# Side-chain recognition in a minibinder for a Francisella protein

The target was the integron-associated effector binding protein domain-containing protein from Francisella.

Target sequence: MKVVGIASKVSNDREDLLEEAWELFFNSEVLEYLNGQNISQDIISVYYEYEGDYTAPYTLLIGYEVPEPFEVPTGLNSVQIELNHQTYRVEGELPDAIIDKWQQIWADNSKKRAYKADFDRYNPIEDYAEVNVEYLK

Starting minibinder sequence: MSELAKELYRRLVKAFIEEYGITDPRARNSVHMVLYMLMRELAKGDPESIRKVSRRLSKMSDLVKEYLEKRQ

Here is the predicted structure of the unmutated complex.
Amino acid sequence: MKVVGIASKVSNDREDLLEEAWELFFNSEVLEYLNGQNISQDIISVYYEYEGDYTAPYTLLIGYEVPEPFEVPTGLNSVQIELNHQTYRVEGELPDAIIDKWQQIWADNSKKRAYKADFDRYNPIEDYAEVNVEYLK
Amino acid sequence: MSELAKELYRRLVKAFIEEYGITDPRARNSVHMVLYMLMRELAKGDPESIRKVSRRLSKMSDLVKEYLEKRQ
């Protein structure tokens, strides 16, 4: 899967970096650059290039899935993701249903996270989301 | 996206994250993604889109208030 958008380095102890990532995405108008390219309207966040576990920096890309091959416009970033994830389908009233799903995932200590690449897919037309988590085999 | 929708997005994200006490970055990003979706739909400006977003924002406001009461 190839995702095109705006990538920023973030860390879990730096809330200002997450806010800055969204401001950059907002101001970039990524969808306008991708308009007319027969792309899904689902918004995607990709969490990758982990420098360690959750306490270390990683890259956050906010964007959209594109067909392959795809020529990435100047000023946008891309990431290639292997689809080896456990997918959690979330349906119901958002954002509450997502928060409840994350609490369930955090409470499940039976699996260990891989810290390679994770992604979330949200559908702007439907009241559902997919949370995708890569676990160690 | 209109400046009004961007400003409402910023206010709702801040209010929701702060009032719910959300500290996990992925949960915080999920709130951003949902609210961005709603504000993107609002920015279309047609009556049907506005009604869809208004209905969802009303529910979100009630849910935030209820959550805060339970934290006390």

Every structure and binding effect described here was predicted by computation, not measured.

Candidate 1. The swap V34I lengthened a valine in binder helix 2 that rested against target L94, P95 and Y122. Predicted affinity stayed level with the starting design, which remained the running best. Isoleucine kept those contacts and reached target P124, suggesting room for an extra carbon but little reward for it.

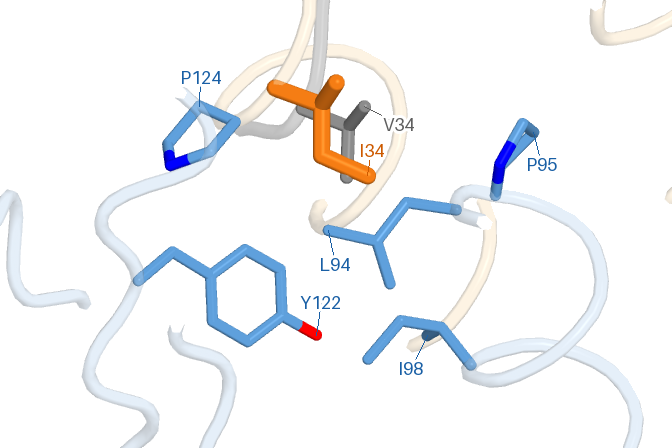
V34I beside target L94, P95, Y122 and P124, with the old side chain gray, the new one orange and the target's residues blue. Only one of the repeated predictions is pictured each time, with dashes for its possible hydrogen bonds; a bond that most other predictions lack is treated as absent in the text.

Candidate 2. R56Y, in binder helix 3, replaced an arginine that formed a salt bridge with target D127. The short version was likely worse binding. Tyrosine lay against target L94 and hydrogen-bonded to its backbone, which apparently did not repay the lost charge pair.

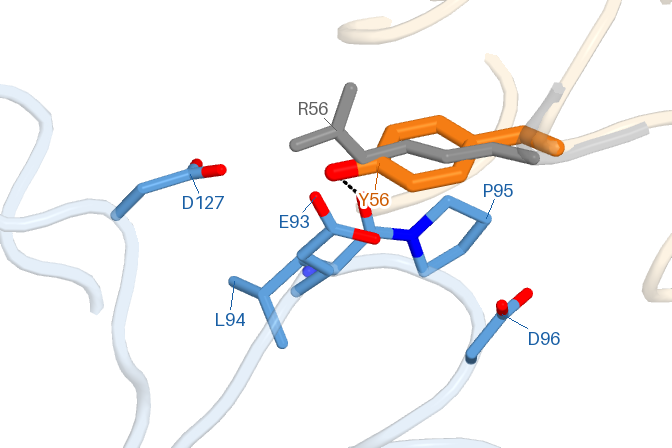
R56Y near target L94 and D127, with the old binder laid onto the new pose.

Candidate 3. R26Y changed an arginine in binder helix 2 that touched target Y47 and W102, paired with D118 and D120, and bonded to the N132 backbone, but lay near the likewise positive R113. With this swap, binding was likely to be poorer. Tyrosine touched target Y47, W102 and W106 and hydrogen-bonded to Y50 and R113. The rigid ring may have suited this site too poorly to offset the lost salt bridges.

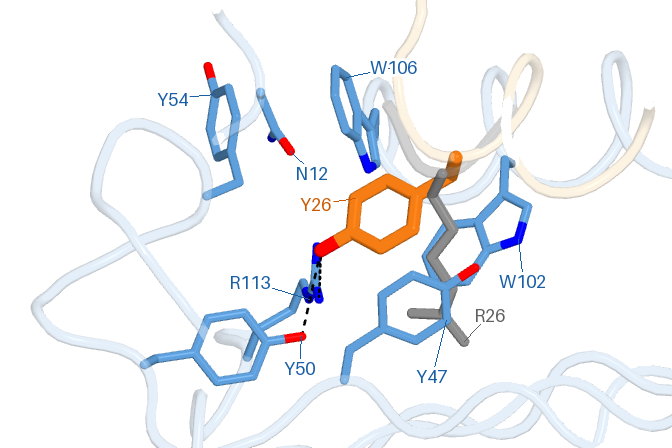
R26Y among target Y47, Y50, W102, W106 and R113.

Candidate 4. D24Y replaced a loop aspartate just before binder helix 2 that leaned on target W106. Predicted binding was far lower, and the variant could not be placed reliably on the target. Aspartate often stabilizes the start of a helix, a role a bulky ring might have filled badly.

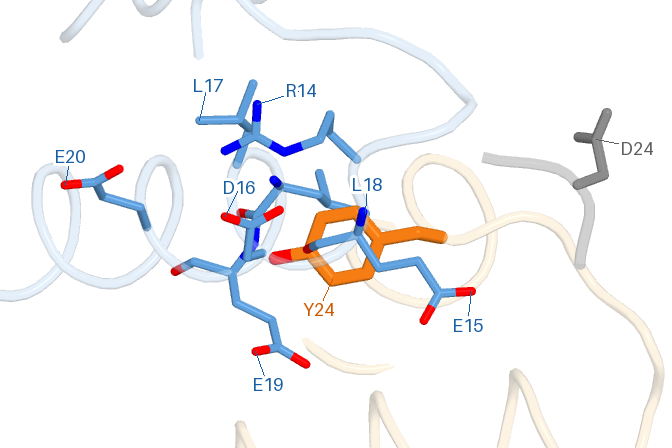
D24Y laid onto the earlier design's pose, with target residues R14 through E20.

Candidate 5. M37I altered a methionine in binder helix 2 that contacted target I43, N123 and P124. The variant was predicted to perform worse than the running best. Isoleucine traded target N123 for Y122, and binder M33 lost touch with target D120. A branched side chain probably followed this surface less well than a flexible one.

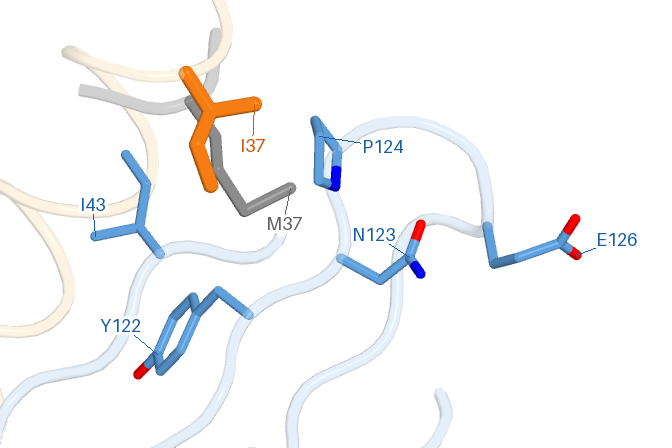
M37I beside target I43, Y122, N123 and P124.

Candidate 6. V31K put lysine in place of a valine in binder helix 2 that had no consistent target contact. The binder's modelled hold loosened greatly, and no dependable arrangement of the complex emerged. A long, charged side chain may have been unwelcome near the nonpolar target residues P95 and I99.

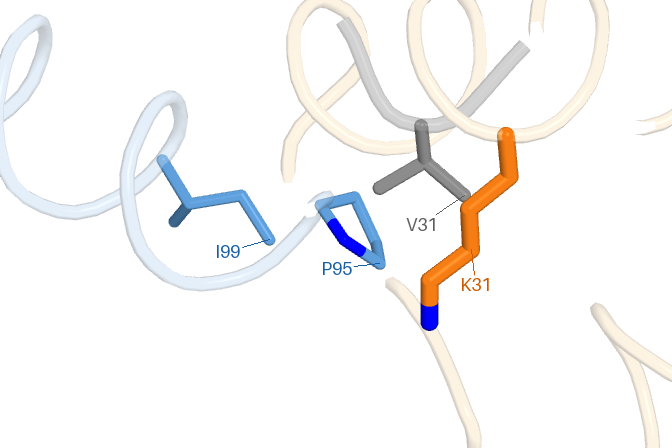
V31K near target P95 and I99.

Candidate 7. H32Y enlarged a histidine in binder helix 2 that sat against target L18 and W22. Predicted affinity fell relative to the running best. Tyrosine kept both partners, but the binder shifted, and its M1, K6 and Y9 left target F26 as helix 1 made new contacts with target E19 and E23. The larger ring may have forced that move.

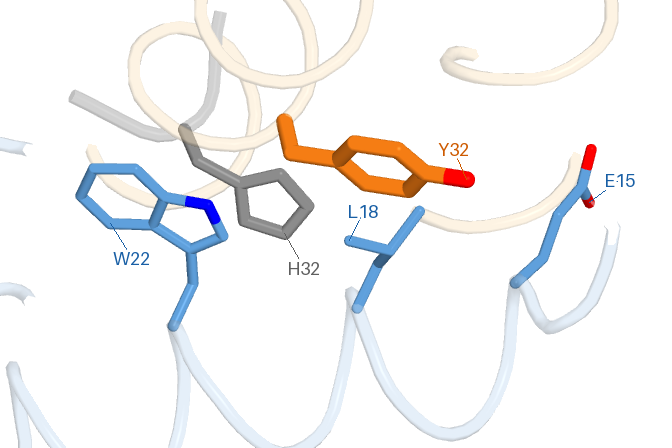
H32Y beside target E15, L18 and W22.

Candidate 8. I22M replaced a binder loop isoleucine that only grazed target I99. In brief, much worse binding was likely. Methionine made fuller contact with I99, yet binder Y9, R26 and N29 each lost a target contact. The branched isoleucine may have helped shape the loop, although the contacts alone did not explain so large a drop.

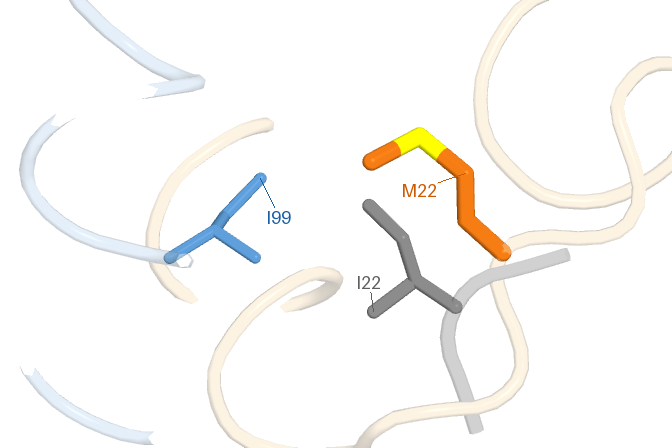
I22M beside target I99.

Candidate 9. K59R exchanged a binder loop lysine, which lay against target E93, for arginine. Binding was likely to be better, and this variant became the running best. Arginine only brushed target D96. Its broad, positively charged tip may have suited this acidic neighborhood, but no firm new contact accounted for the gain.

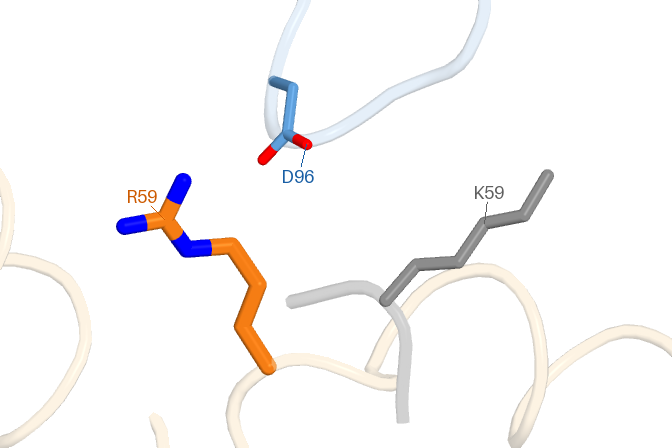
K59R near target D96, with the old binder laid onto the new pose.

Candidate 10. H32M replaced the binder histidine that, in the new running best, touched target L18. Computed binding was lower. Methionine contacted both E15 and L18 on the target, while binder N29 lost its hydrogen bond to target S45. As with tyrosine, keeping contact with L18 seemed insufficient to replace histidine's compact, polar ring.

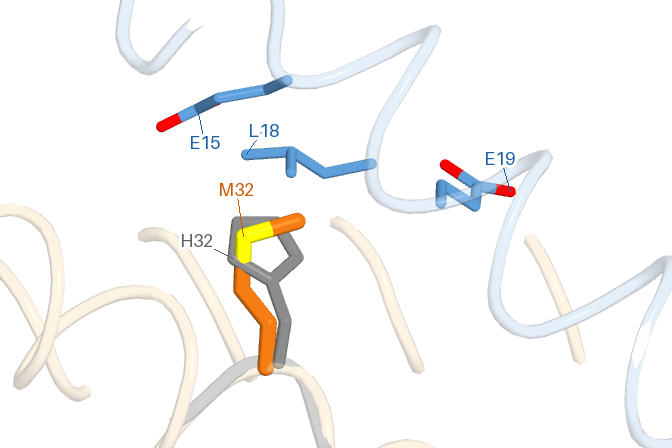
H32M near target E15, L18 and E19, with the old binder laid onto the new pose.

Candidate 11. F16L shortened a phenylalanine in binder helix 1 that covered target P95 and I99. In the prediction, this variant did worse than the running best. Leucine made no lasting target contact, so the ring's reach probably mattered as well as its hydrophobicity.

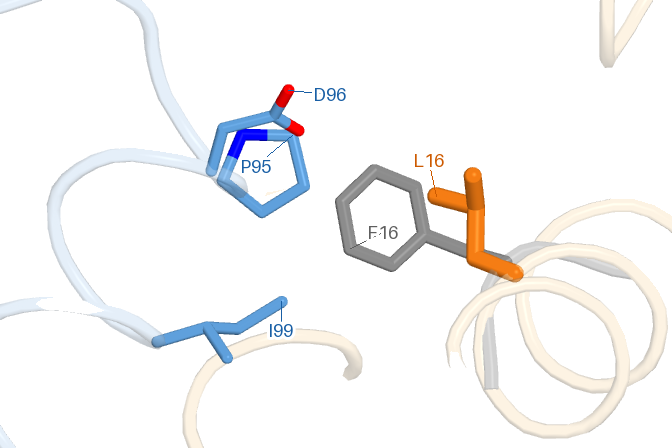
F16L near target P95, D96 and I99.

Candidate 12. D24N removed the charge from the binder aspartate beside target W106 while keeping its size. The predicted hold on the target loosened. Asparagine touched target W102 as well as W106, but binder F16 left target I99 and binder S30 lost its hydrogen bond to W102. Such a similar replacement suggested that the negative charge itself was useful.

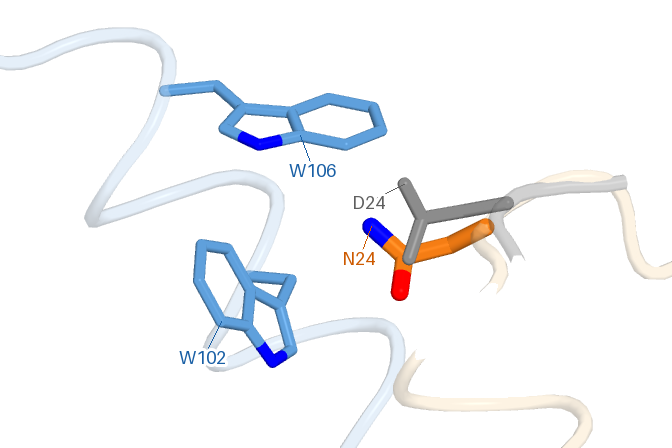
D24N beside target W102 and W106.

Candidate 13. R10A trimmed an arginine in binder helix 1 that had no stable target partner in the running best. Expected affinity stayed level, and the swap was not kept. Alanine scarcely reached target E19. The arginine's salt bridge to target E23 in the starting design had apparently been dispensable.

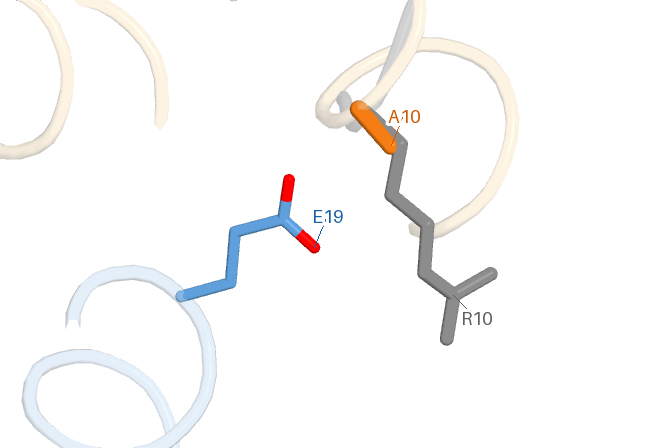
R10A near target E19, with the old binder laid onto the new pose.

Candidate 14. D24K reversed the charge of the binder aspartate next to target W106. The short version was likely far worse binding. Lysine still touched W106, so that contact did not explain the loss. All three replacements had removed a negative charge that could stabilize the start of helix 2, and the two larger ones fared worst.

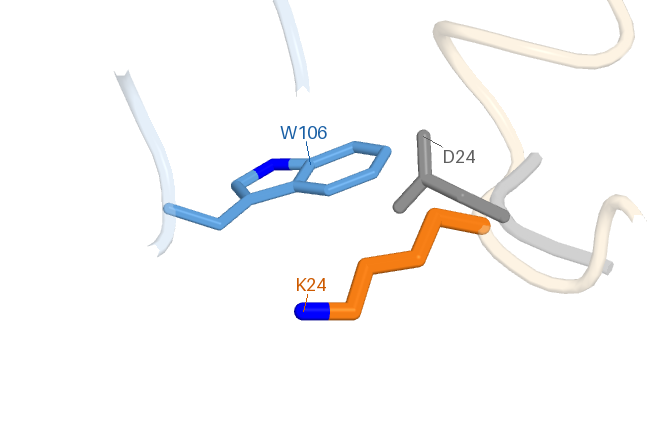
D24K beside target W106.

Candidate 15. R26Q replaced the binder arginine that touched target Y47 and D118, paired with D120 and bonded to the N132 backbone, close to R113. Binding was likely to improve, and the swap joined K59R in the running best. Glutamine kept the N132 bond and hydrogen-bonded to both D120 and R113. It probably relieved charge repulsion while fitting more easily than tyrosine had.

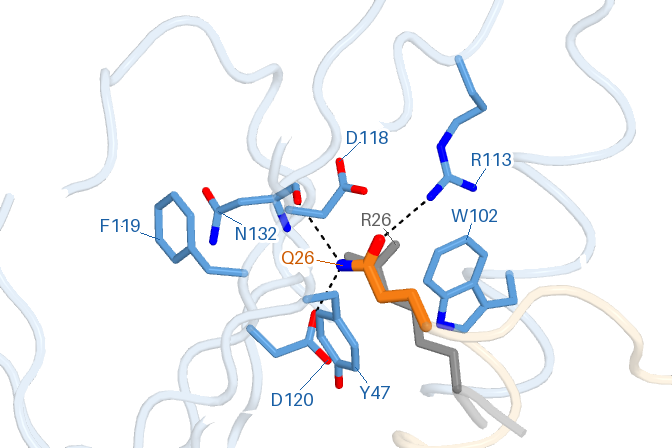
R26Q among target Y47, W102, R113, D118, D120 and N132.

Candidate 16. Q26E gave a negative charge to that binder glutamine, which had bonded to target R113, D120 and N132. Predicted binding was higher, making this the running best. Glutamate gave up the D120 and N132 bonds, formed a salt bridge with R113 and hydrogen-bonded to target Y50 and W106. Binder Y20 also gained bonds to target D96 and Q103. Complementing R113 appeared to be worth more than pairing with the target's aspartates.

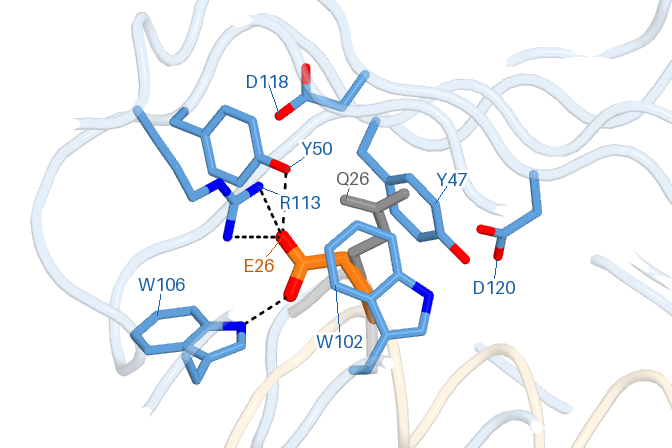
Q26E among target Y47, Y50, W102, W106, R113 and D120.

Candidate 17. V34I was tried on this newer background, where the binder valine touched target L94 and P95. The variant was predicted to perform on par with the running best and was not retained. Isoleucine added target Y122, but extra contact here again seemed to count for little.

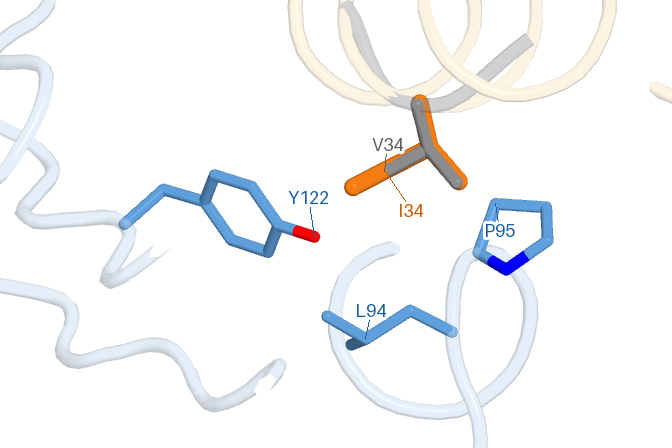
V34I beside target L94, P95 and Y122.

Candidate 18. H32N shrank the binder histidine, which now hydrogen-bonded to target E15 and rested against E15 and L18. The modelled hold loosened. Asparagine kept the hydrogen bond but lost the packing, and binder Y20 lost its bonds to target D96 and Q103. Of the residues tried, histidine seemed to combine polarity and fit best.

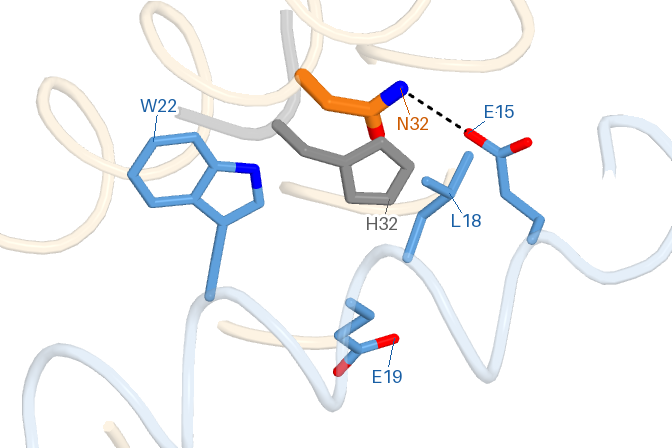
H32N near target E15, L18, E19 and W22.

Candidate 19. S30A removed the hydroxyl from a serine in binder helix 2 that touched target I98 and hydrogen-bonded to D120. Predicted affinity stayed level, and serine was retained. Alanine kept the I98 contact, suggesting that the hydrogen bond added little.

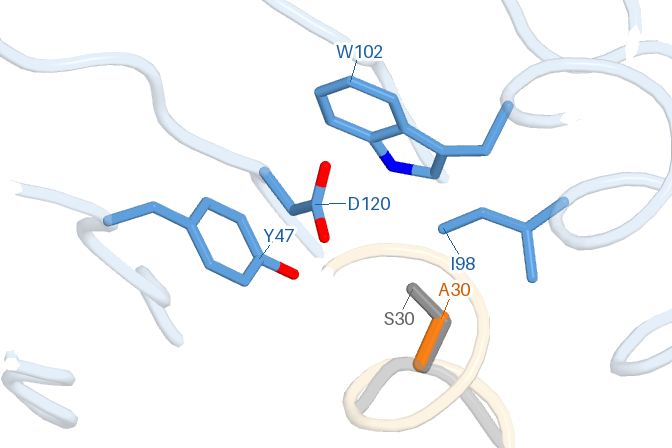
S30A among target Y47, I98, W102 and D120.

The best design overall was candidate 16, which carried K59R and R26E, the latter reached through glutamine. It was predicted to bind far better than the starting design, with a confidently modelled interface.

Final sequence: MSELAKELYRRLVKAFIEEYGITDPEARNSVHMVLYMLMRELAKGDPESIRKVSRRLSRMSDLVKEYLEKRQ

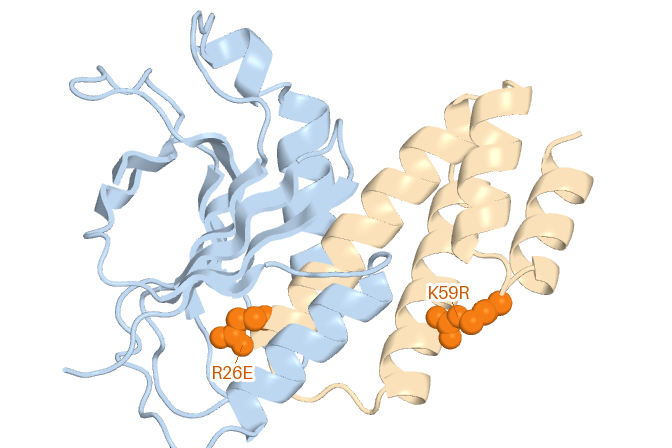
The whole final complex, with the target pale blue, the binder pale orange and the side chains that differ from the start as orange spheres.

The predictions favored a binder that met this target mainly through helix 2 and the loop before it. Position 26 did best as glutamate, paired with target R113 amid aromatic residues. Position 24 favored aspartate, and position 32 favored histidine against target E15 and L18. Binder N29, hydrogen-bonded to target W22, S45 and Y47, and M33 and Y36, lying on W22, were central in the model but were never varied.

Around these, the predictions favored phenylalanine at binder position 16 against target P95, isoleucine at 22 and valine at 31 near I99, and methionine at 37 against I43. Arginines at 56 and 59 suited target D127 and D96. Positions 10, 30 and 34 tolerated the swaps tried. The predictions argued most strongly against tyrosine or lysine at 24, lysine at 31 and methionine at 22, and they also disfavored tyrosine at 26, 32 and 56.